The surface that the binder covered on this target, a DUF5988 family protein from Kitasatospora (possibly a single domain of it), was built largely from loops. The target's V25 and F27, together with H22 on a helix, offered a patch for nonpolar and aromatic side chains. Around it lay more polar ground: T5 and E6 near the amino terminus, the acidic E21 and D29, and H55 on a strand.

Target sequence: MALDTEPNTILEGGPANGLPEHERVRFLDAEQHVLKLPRGNRYEHFRRSHRTVRHEASESRVFEWTGSTRPAE

Starting nanobody sequence: QVQLQESGGGLVQAGGSLRLSCTVSGRISSSSMGGWFRQAAGKGREFVAAMNGGSGRTYHTDSVKGRFTISKDSAKNTMYLQMNSLKPEDTAVYYCAHGARGGQGTLFEAMGNWGQGTQVTVSS

Predicted structure:
Amino acid sequence: MALDTEPNTILEGGPANGLPEHERVRFLDAEQHVLKLPRGNRYEHFRRSHRTVRHEASESRVFEWTGSTRPAE
Amino acid sequence: QVQLQESGGGLVQAGGSLRLSCTVSGRISSSSMGGWFRQAAGKGREFVAAMNGGSGRTYHTDSVKGRFTISKDSAKNTMYLQMNSLKPEDTAVYYCAHGARGGQGTLFEAMGNWGQGTQVTVSS
């Protein structure tokens, strides 16, 4: 329902700190707790934190970087 | 069924201005995201600017900050991109887009309704 109104997620930490805001905001499902982004030959991992950030009437959940992994094979 | 139509493109000298318009036919949530994207010849489509229709919050890619302004006229069901201080590297086909219901991912990935595009050419 609210997925097409505001980005509900903002990424923080690790490689996200080098991204402009429009690349850090996301529309994610309300029940999603993790995000795995492919970047080159790695995955960057983010996990839902207890923090939110507010911009006037909108609110974004903060997903914090937890590390990188390589594909197992 | 939602359709988007861009207008206002054309040829302009460097330093000049253009205003692009995106008129929406069909029904969209007044609070949905709208945006402008562009594609230069031989390149992928890139994000330019976006605006939430409800909160008015805007996003701009760094290369256009201070030069381009996105806005909306809800009464006319029209979104605008005011482009000032145009540079030759702004030459591209400009597309407007609107968020799809249930769209997920980045601002780009969440767009589900796209216009046909309007050419902007900036000469030196």

Residues are numbered sequentially along each chain, without an antibody numbering scheme. Every structure and binding outcome described here was predicted by computation, and none was measured.

In the starting model, the binder's CDR3 lay over the nonpolar patch, helped by M33 of CDR1 and the framework residue F47, while CDR2 made polar contacts with the target's T5, E6 and E21. This design was the first running best, and each trial was built on and compared with the running best of the moment.

Trial 1, the CDR3 swap L107R, was strongly disfavored by the calculation. The leucine had rested against the target's H22, V25 and F27, and with arginine the binder could not be placed reliably. A long, charged side chain probably suited this patch poorly, since burying a charge costs it the water that stabilizes it.

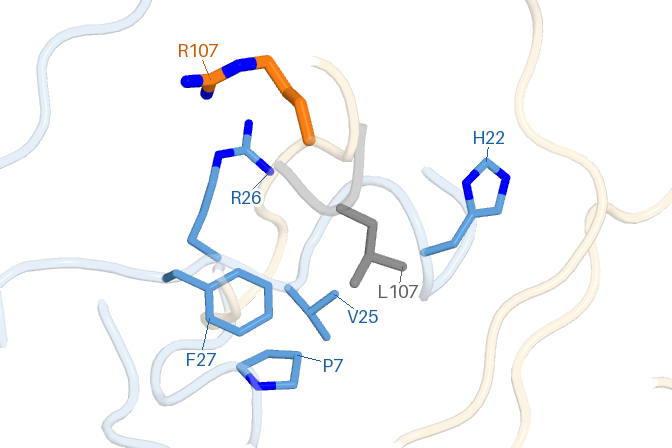
L107R laid onto the earlier pose, with the old side chain in gray, the new one in orange and target residues P7, H22, V25, R26 and F27 in blue. Each close-up shows one of several predicted models, with close polar atoms joined by dashes; the discussion ignores those that don't recur across predictions.

S31N, made in CDR1 in trial 2, left predicted binding about the same. Serine had only grazed the target's T5, whereas the larger asparagine packed against it. The closer contact brought no evident benefit, and serine stayed.

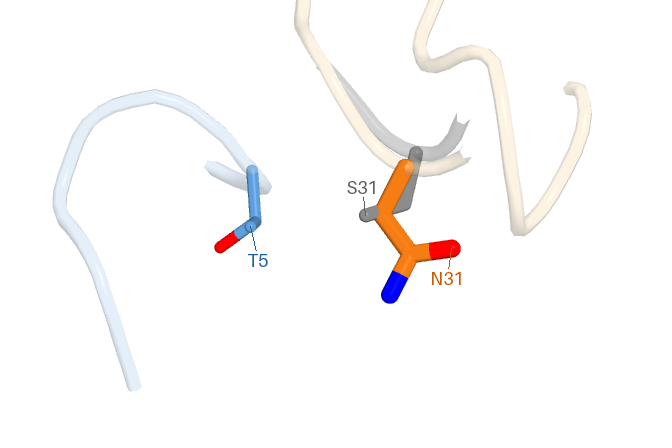
S31N beside target residue T5.

Trial 3 combined R57F/Y59E/R101N and was predicted to weaken binding greatly. In CDR2, R57 had formed a salt bridge with the target's E21 and leaned on its H55, while Y59 had covered the target's E21, H22 and V25. R101 in CDR3 had no steady partner. The variant gave no dependable pose, plausibly because it removed a positive charge and added a negative one beside the target's E21, though no swap could be blamed individually.

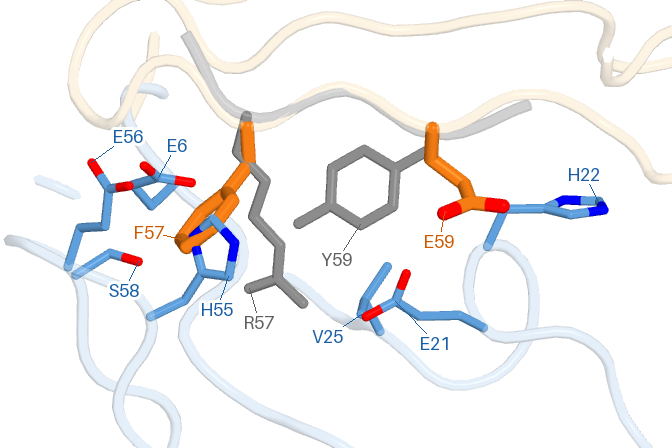
Y59E and R57F laid onto the earlier pose, near target residues including E21, H22, V25 and H55.

The calculation strongly disfavored trial 4, G102P/G103N/L107W, all in CDR3. The two glycines had made little or no contact with the target, and the variant had no trustworthy placement. Tryptophan may have been too bulky for the leucine's seat on the target's H22, V25 and F27, or proline may have restricted a bend that the loop needed.

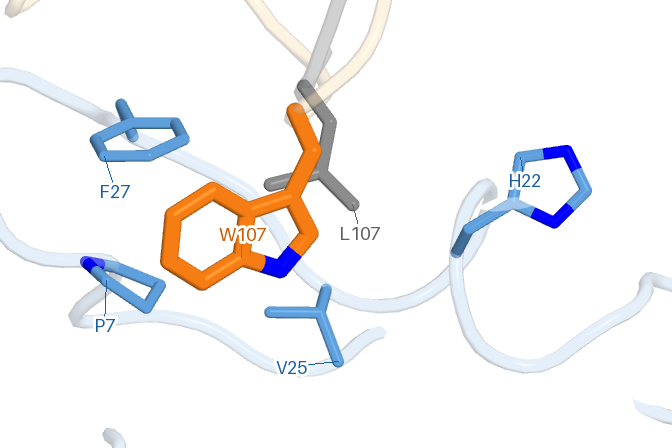
L107W with target residues P7, H22, V25 and F27.

In trial 5, N52G/G103N was predicted to strengthen binding. N52 in CDR2 had hydrogen-bonded to the backbone of the target's T5 and packed against its E6, both of which glycine merely brushed. In exchange, the binder's G53 gained a backbone-to-backbone hydrogen bond with T5, its G54 backbone bonded to E6, and its M33 reached the target's P7. Removing a side chain may have let the loop itself approach the target. N103 skimmed the target's F27 as glycine had, so the contacts pointed toward position 52 without isolating it. Both swaps were carried forward.

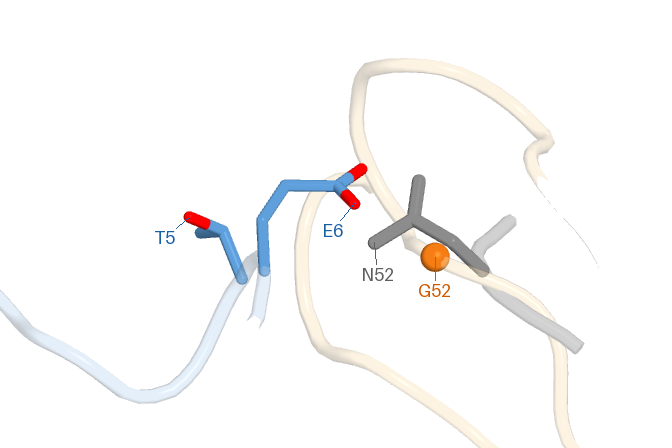
N52G beside target residues T5 and E6.

Trial 6, M33I in CDR1, was favored by the calculation and joined the running best. Like methionine, isoleucine made a backbone hydrogen bond with the target's D4 and packed against its F27, but it gave up the contact with P7. The contacts therefore did not explain the gain. One possibility is that a stiffer, branched side chain steadied this stretch of backbone while remaining nonpolar.

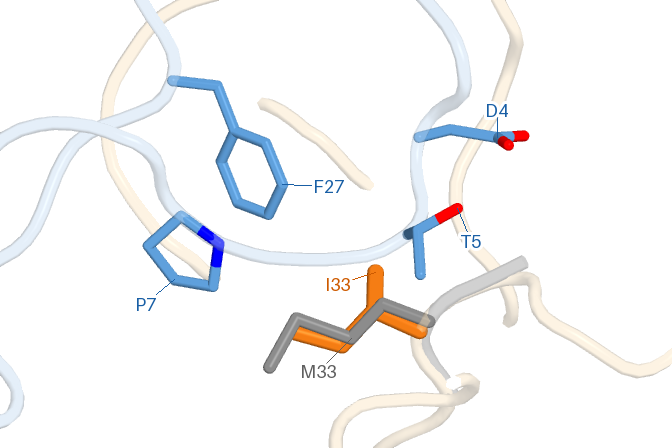
M33I with target residues D4, T5, P7 and F27.

At the same position, I33N in trial 7 was predicted to weaken binding sharply. Asparagine still met the target's F27, but the backbone hydrogen bond with its D4 disappeared. The two side chains are similar in size, which suggested that a polar amide was a poor substitute for hydrocarbon beside the aromatic ring.

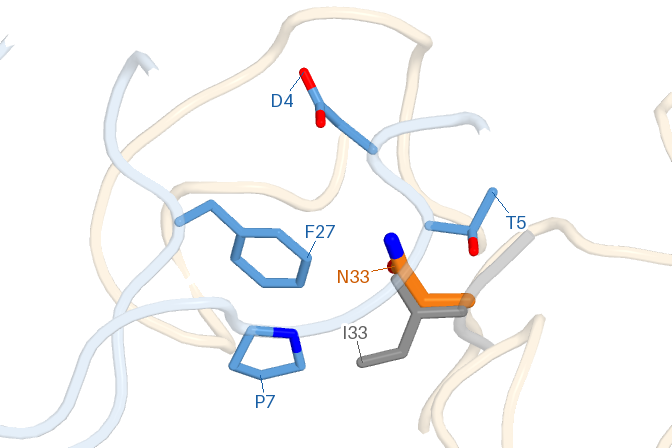
I33N with target residues D4, T5, P7 and F27.

Trial 8 introduced G53L/N103D, which the calculation strongly disfavored. The backbone of G53 had hydrogen-bonded to the target's T5 and E6, while leucine kept only a glancing contact with E6. D103 stayed at the fringe of the target's F27, but the neighboring Q104 lost its packing on the target's D29 and its bond to that residue's backbone. A new contact between the binder's L107 and the target's P7 did not compensate. Crowding in CDR2 and an added acid near an acidic surface were both possible causes.

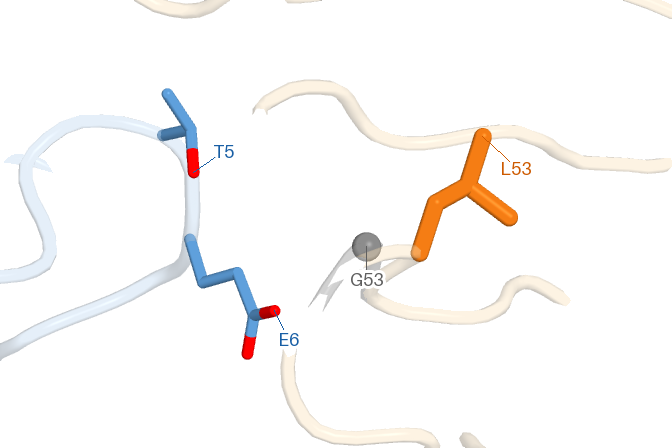
G53L beside target residues T5 and E6.

S32D/N103G/F108Y, in trial 9, was predicted to weaken binding. S32 in CDR1 had lightly touched the target's D4 and T5, and aspartate brushed only T5, perhaps repelled by D4. Position 103 still grazed the target's F27, and position 108 in CDR3 had no steady contact either way. The clearer losses lay elsewhere: the binder's G53 lost its bond to T5, and its Q104 again lost packing and a backbone bond at the target's D29.

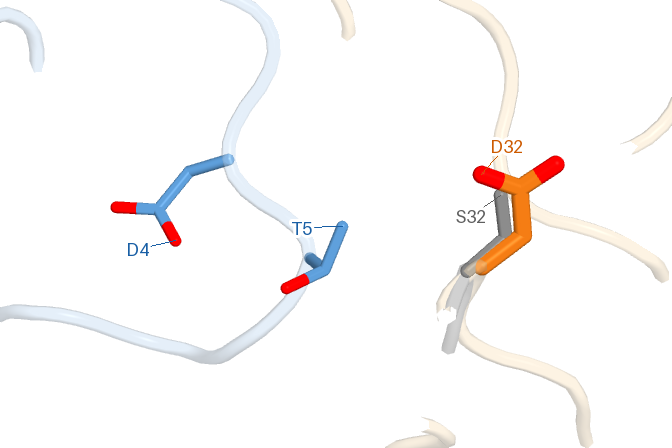
S32D beside target residues D4 and T5.

The calculation disfavored I33A in trial 10. Isoleucine's packing on the target's F27 and its backbone bond with D4 gave way to faint contacts with D4, T5 and F27. A methyl group was probably too short to fill the space. Taken with methionine and asparagine, this suggested that position 33 needed both nonpolar character and some bulk.

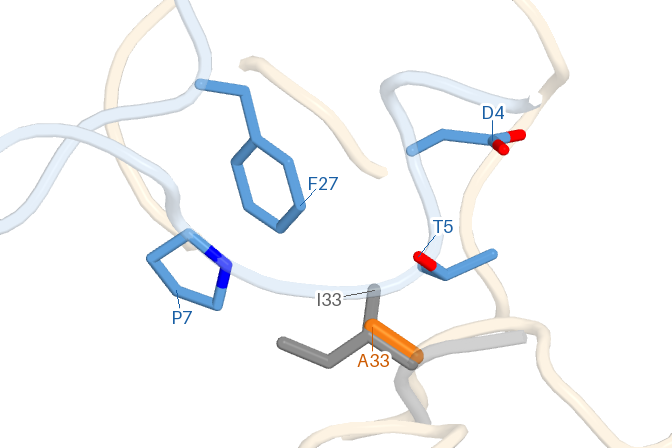
I33A with target residues D4, T5, P7 and F27.

Trial 11, S31A/S32A/Y59A, was predicted to weaken binding greatly. The binder took a different pose, in which positions 31 and 32 lost their light contact with the target's D4 and T5. Y59 had by then spanned the target's P7 and V25, and alanine reached only V25. The broad aromatic ring may have helped to set the binder's orientation, although its removal was not tested alone.

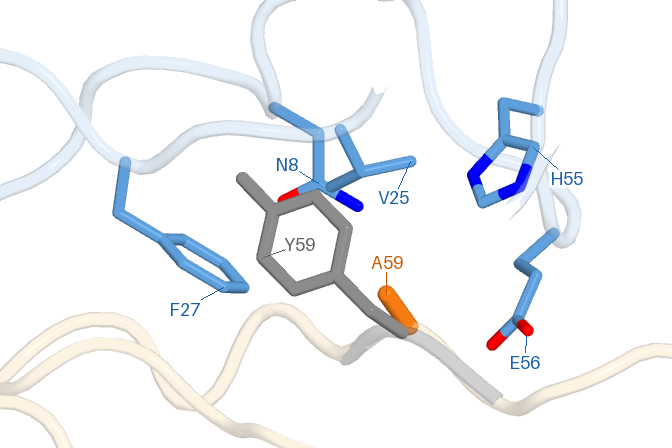
Y59A, with the old binder laid onto the new pose, near target residues N8, V25, F27, H55 and E56.

Trial 12 brought S32Y/G54D/N103A, which the calculation favored. Tyrosine packed against the target's D4 and T5, which serine had hardly reached, and alanine settled onto the target's F27 more closely than asparagine had. D54 in CDR2 kept the backbone hydrogen bond to the target's E6, despite bringing two negative charges close together. The backbone bond with T5 passed from the binder's G53 to its I33, and Q104 lost its packing and backbone bond at the target's D29 while keeping a hydrogen bond to that residue. The added packing plausibly outweighed these costs, but the credit could not be divided. All three swaps entered the running best.

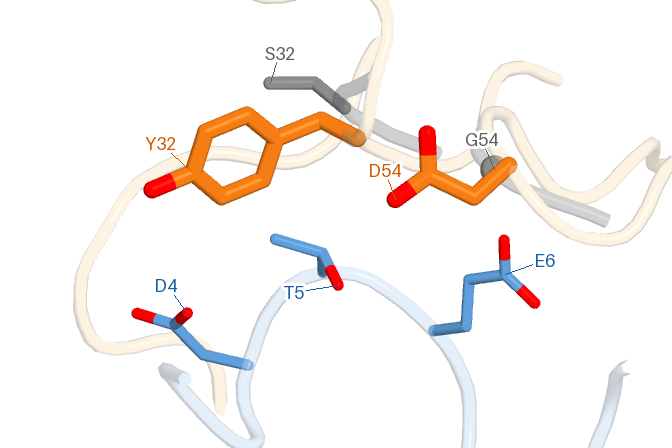
S32Y and G54D with target residues D4, T5 and E6.

Binding was predicted to weaken with Y32R/S55E in trial 13. Arginine only skimmed the target's D4 and T5. S55 in CDR2 had bonded to the target's E6 through both backbone and side chain and had nestled against its A57 and S58, whereas glutamate just brushed the target's E56. CDR1 also lost contacts with the target's T5 and P7, though the binder's R57 gained some with E6 and E21. A longer, acidic side chain probably fitted poorly beside E6, and losing the tyrosine ring may have added to the cost.

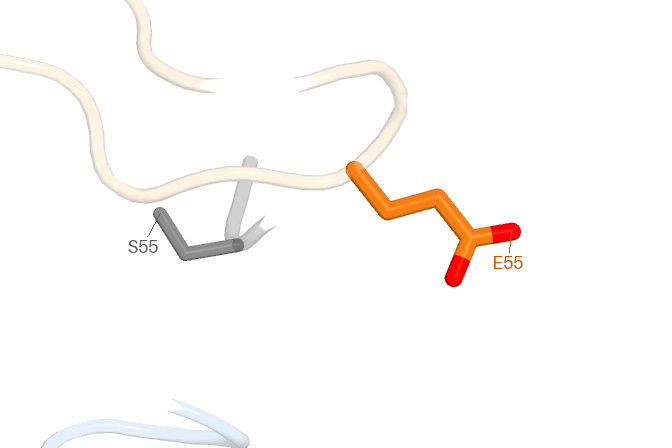
S55E, with the old binder laid onto the new pose and no target residue close enough to be drawn.

In trial 14, R57P/R101L/Q104D was strongly disfavored by the calculation, and no reliable pose emerged. The binder's R57 had held the salt bridge to the target's E21, packed on its H55 and S58, and hydrogen-bonded to S58. Proline could supply neither the charge nor the reach. Q104D also put an acid where glutamine had bonded to the target's D29, while R101 had only grazed the target's D4. Either the lost salt bridge or the new repulsion could have mattered.

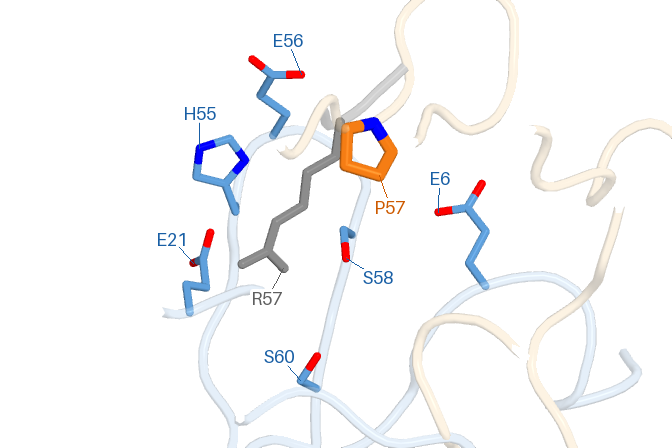
R57P laid onto the earlier pose, near target residues including E21, H55 and S58.

Trial 15, S55N/A103N/L107A, was predicted to weaken binding severely. It replaced the serine bonded to the target's E6, the alanine on its F27 and the leucine across its H22, V25 and F27, and the variant could not be positioned with confidence. Asparagine at 103 had been tolerated in earlier running bests, so the shrinking of L107 and the enlargement of S55 were the likelier causes.

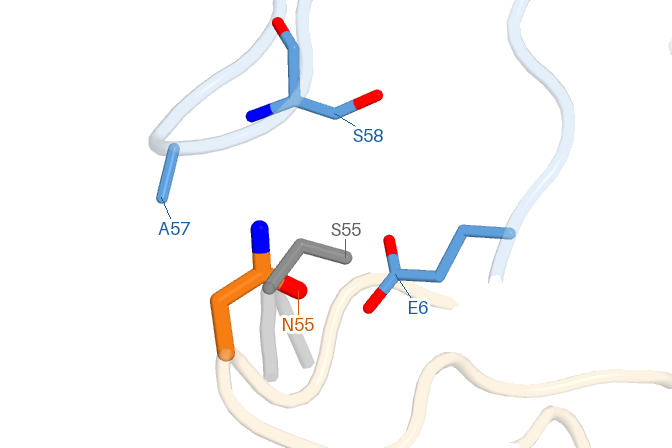
S55N laid onto the earlier pose, near target residues E6, A57 and S58.

S31G/G56S was disfavored by the calculation in trial 16. In the running best S31 packed against the target's T5, which glycine scarcely reached, while position 56 in CDR2 brushed the target's E56 before and after. The binder also lost Y32's packing on T5, I33's backbone bond with T5 and L107's packing on the target's F27. A more flexible CDR1 could have accounted for this loosening, as could an altered turn in CDR2.

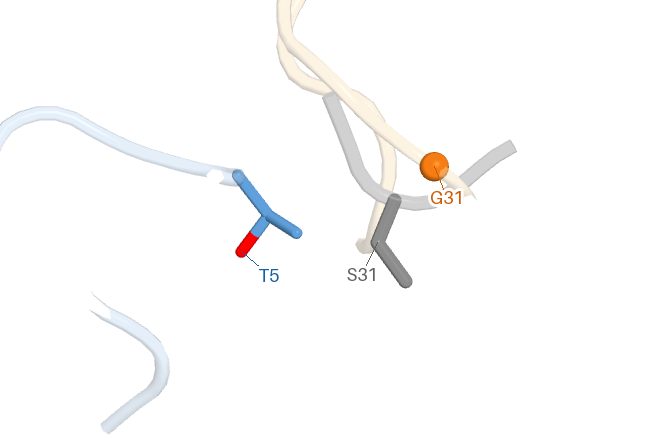
S31G beside target residue T5.

Trial 17 placed R101L/A103M in CDR3 and was predicted to weaken binding. Where arginine had grazed the target's D4, leucine packed on its L3, and methionine reached the target's T5 as well as F27. The backbone of the binder's S31 also gained a bond to T5. However, the target's D4 lost both its packing with the binder's Y32 and its hydrogen bond with the G102 backbone. The new nonpolar contacts may have displaced more valuable ones.

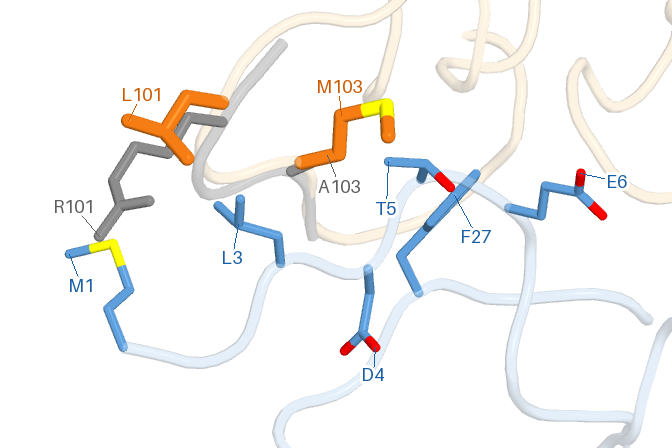
A103M and R101L with target residues including L3, D4, T5 and F27.

The best design overall came from trial 12. It differed from the start by S32Y/M33I/N52G/G54D/G103A and was strongly favored over it by the calculation.

Final sequence: QVQLQESGGGLVQAGGSLRLSCTVSGRISSSYIGGWFRQAAGKGREFVAAMGGDSGRTYHTDSVKGRFTISKDSAKNTMYLQMNSLKPEDTAVYYCAHGARGAQGTLFEAMGNWGQGTQVTVSS

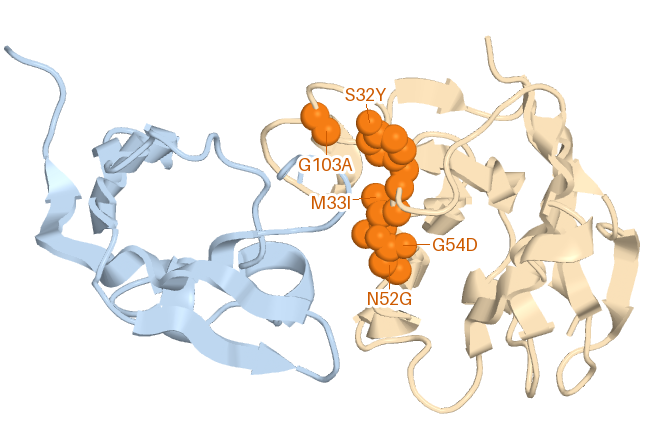
The whole final complex, with the target in pale blue, the binder in pale orange and the side chains that differ from the start as orange spheres.

For this target, the predictions favored a binder that covered H22, V25 and F27 with well-sized nonpolar groups. The firmest evidence, from single swaps, supported isoleucine at binder position 33 and leucine over arginine at 107. The binder's F47, Y59, A103 and A110 completed that cover. Along the target's D4, T5 and E6, the favored arrangement was a close approach with backbone hydrogen bonds, using glycines at binder positions 52 and 53, a small hydroxyl side chain at 55 and an aromatic ring at 32. At the acidic rim, it paired the binder's R57 with the target's E21 and the binder's Q104 with the target's D29, though these preferences came from grouped swaps.

The predictions argued against a charge at 107 and a polar or very small residue at 33. Less directly, they argued against resizing 107, adding bulk at 53, removing the arginine at 57 or the ring at 59, and placing acids near the target's own, with D54 a tolerated exception. Extra contacts alone did not make a design more favored, especially when they came at the expense of backbone hydrogen bonds already in place.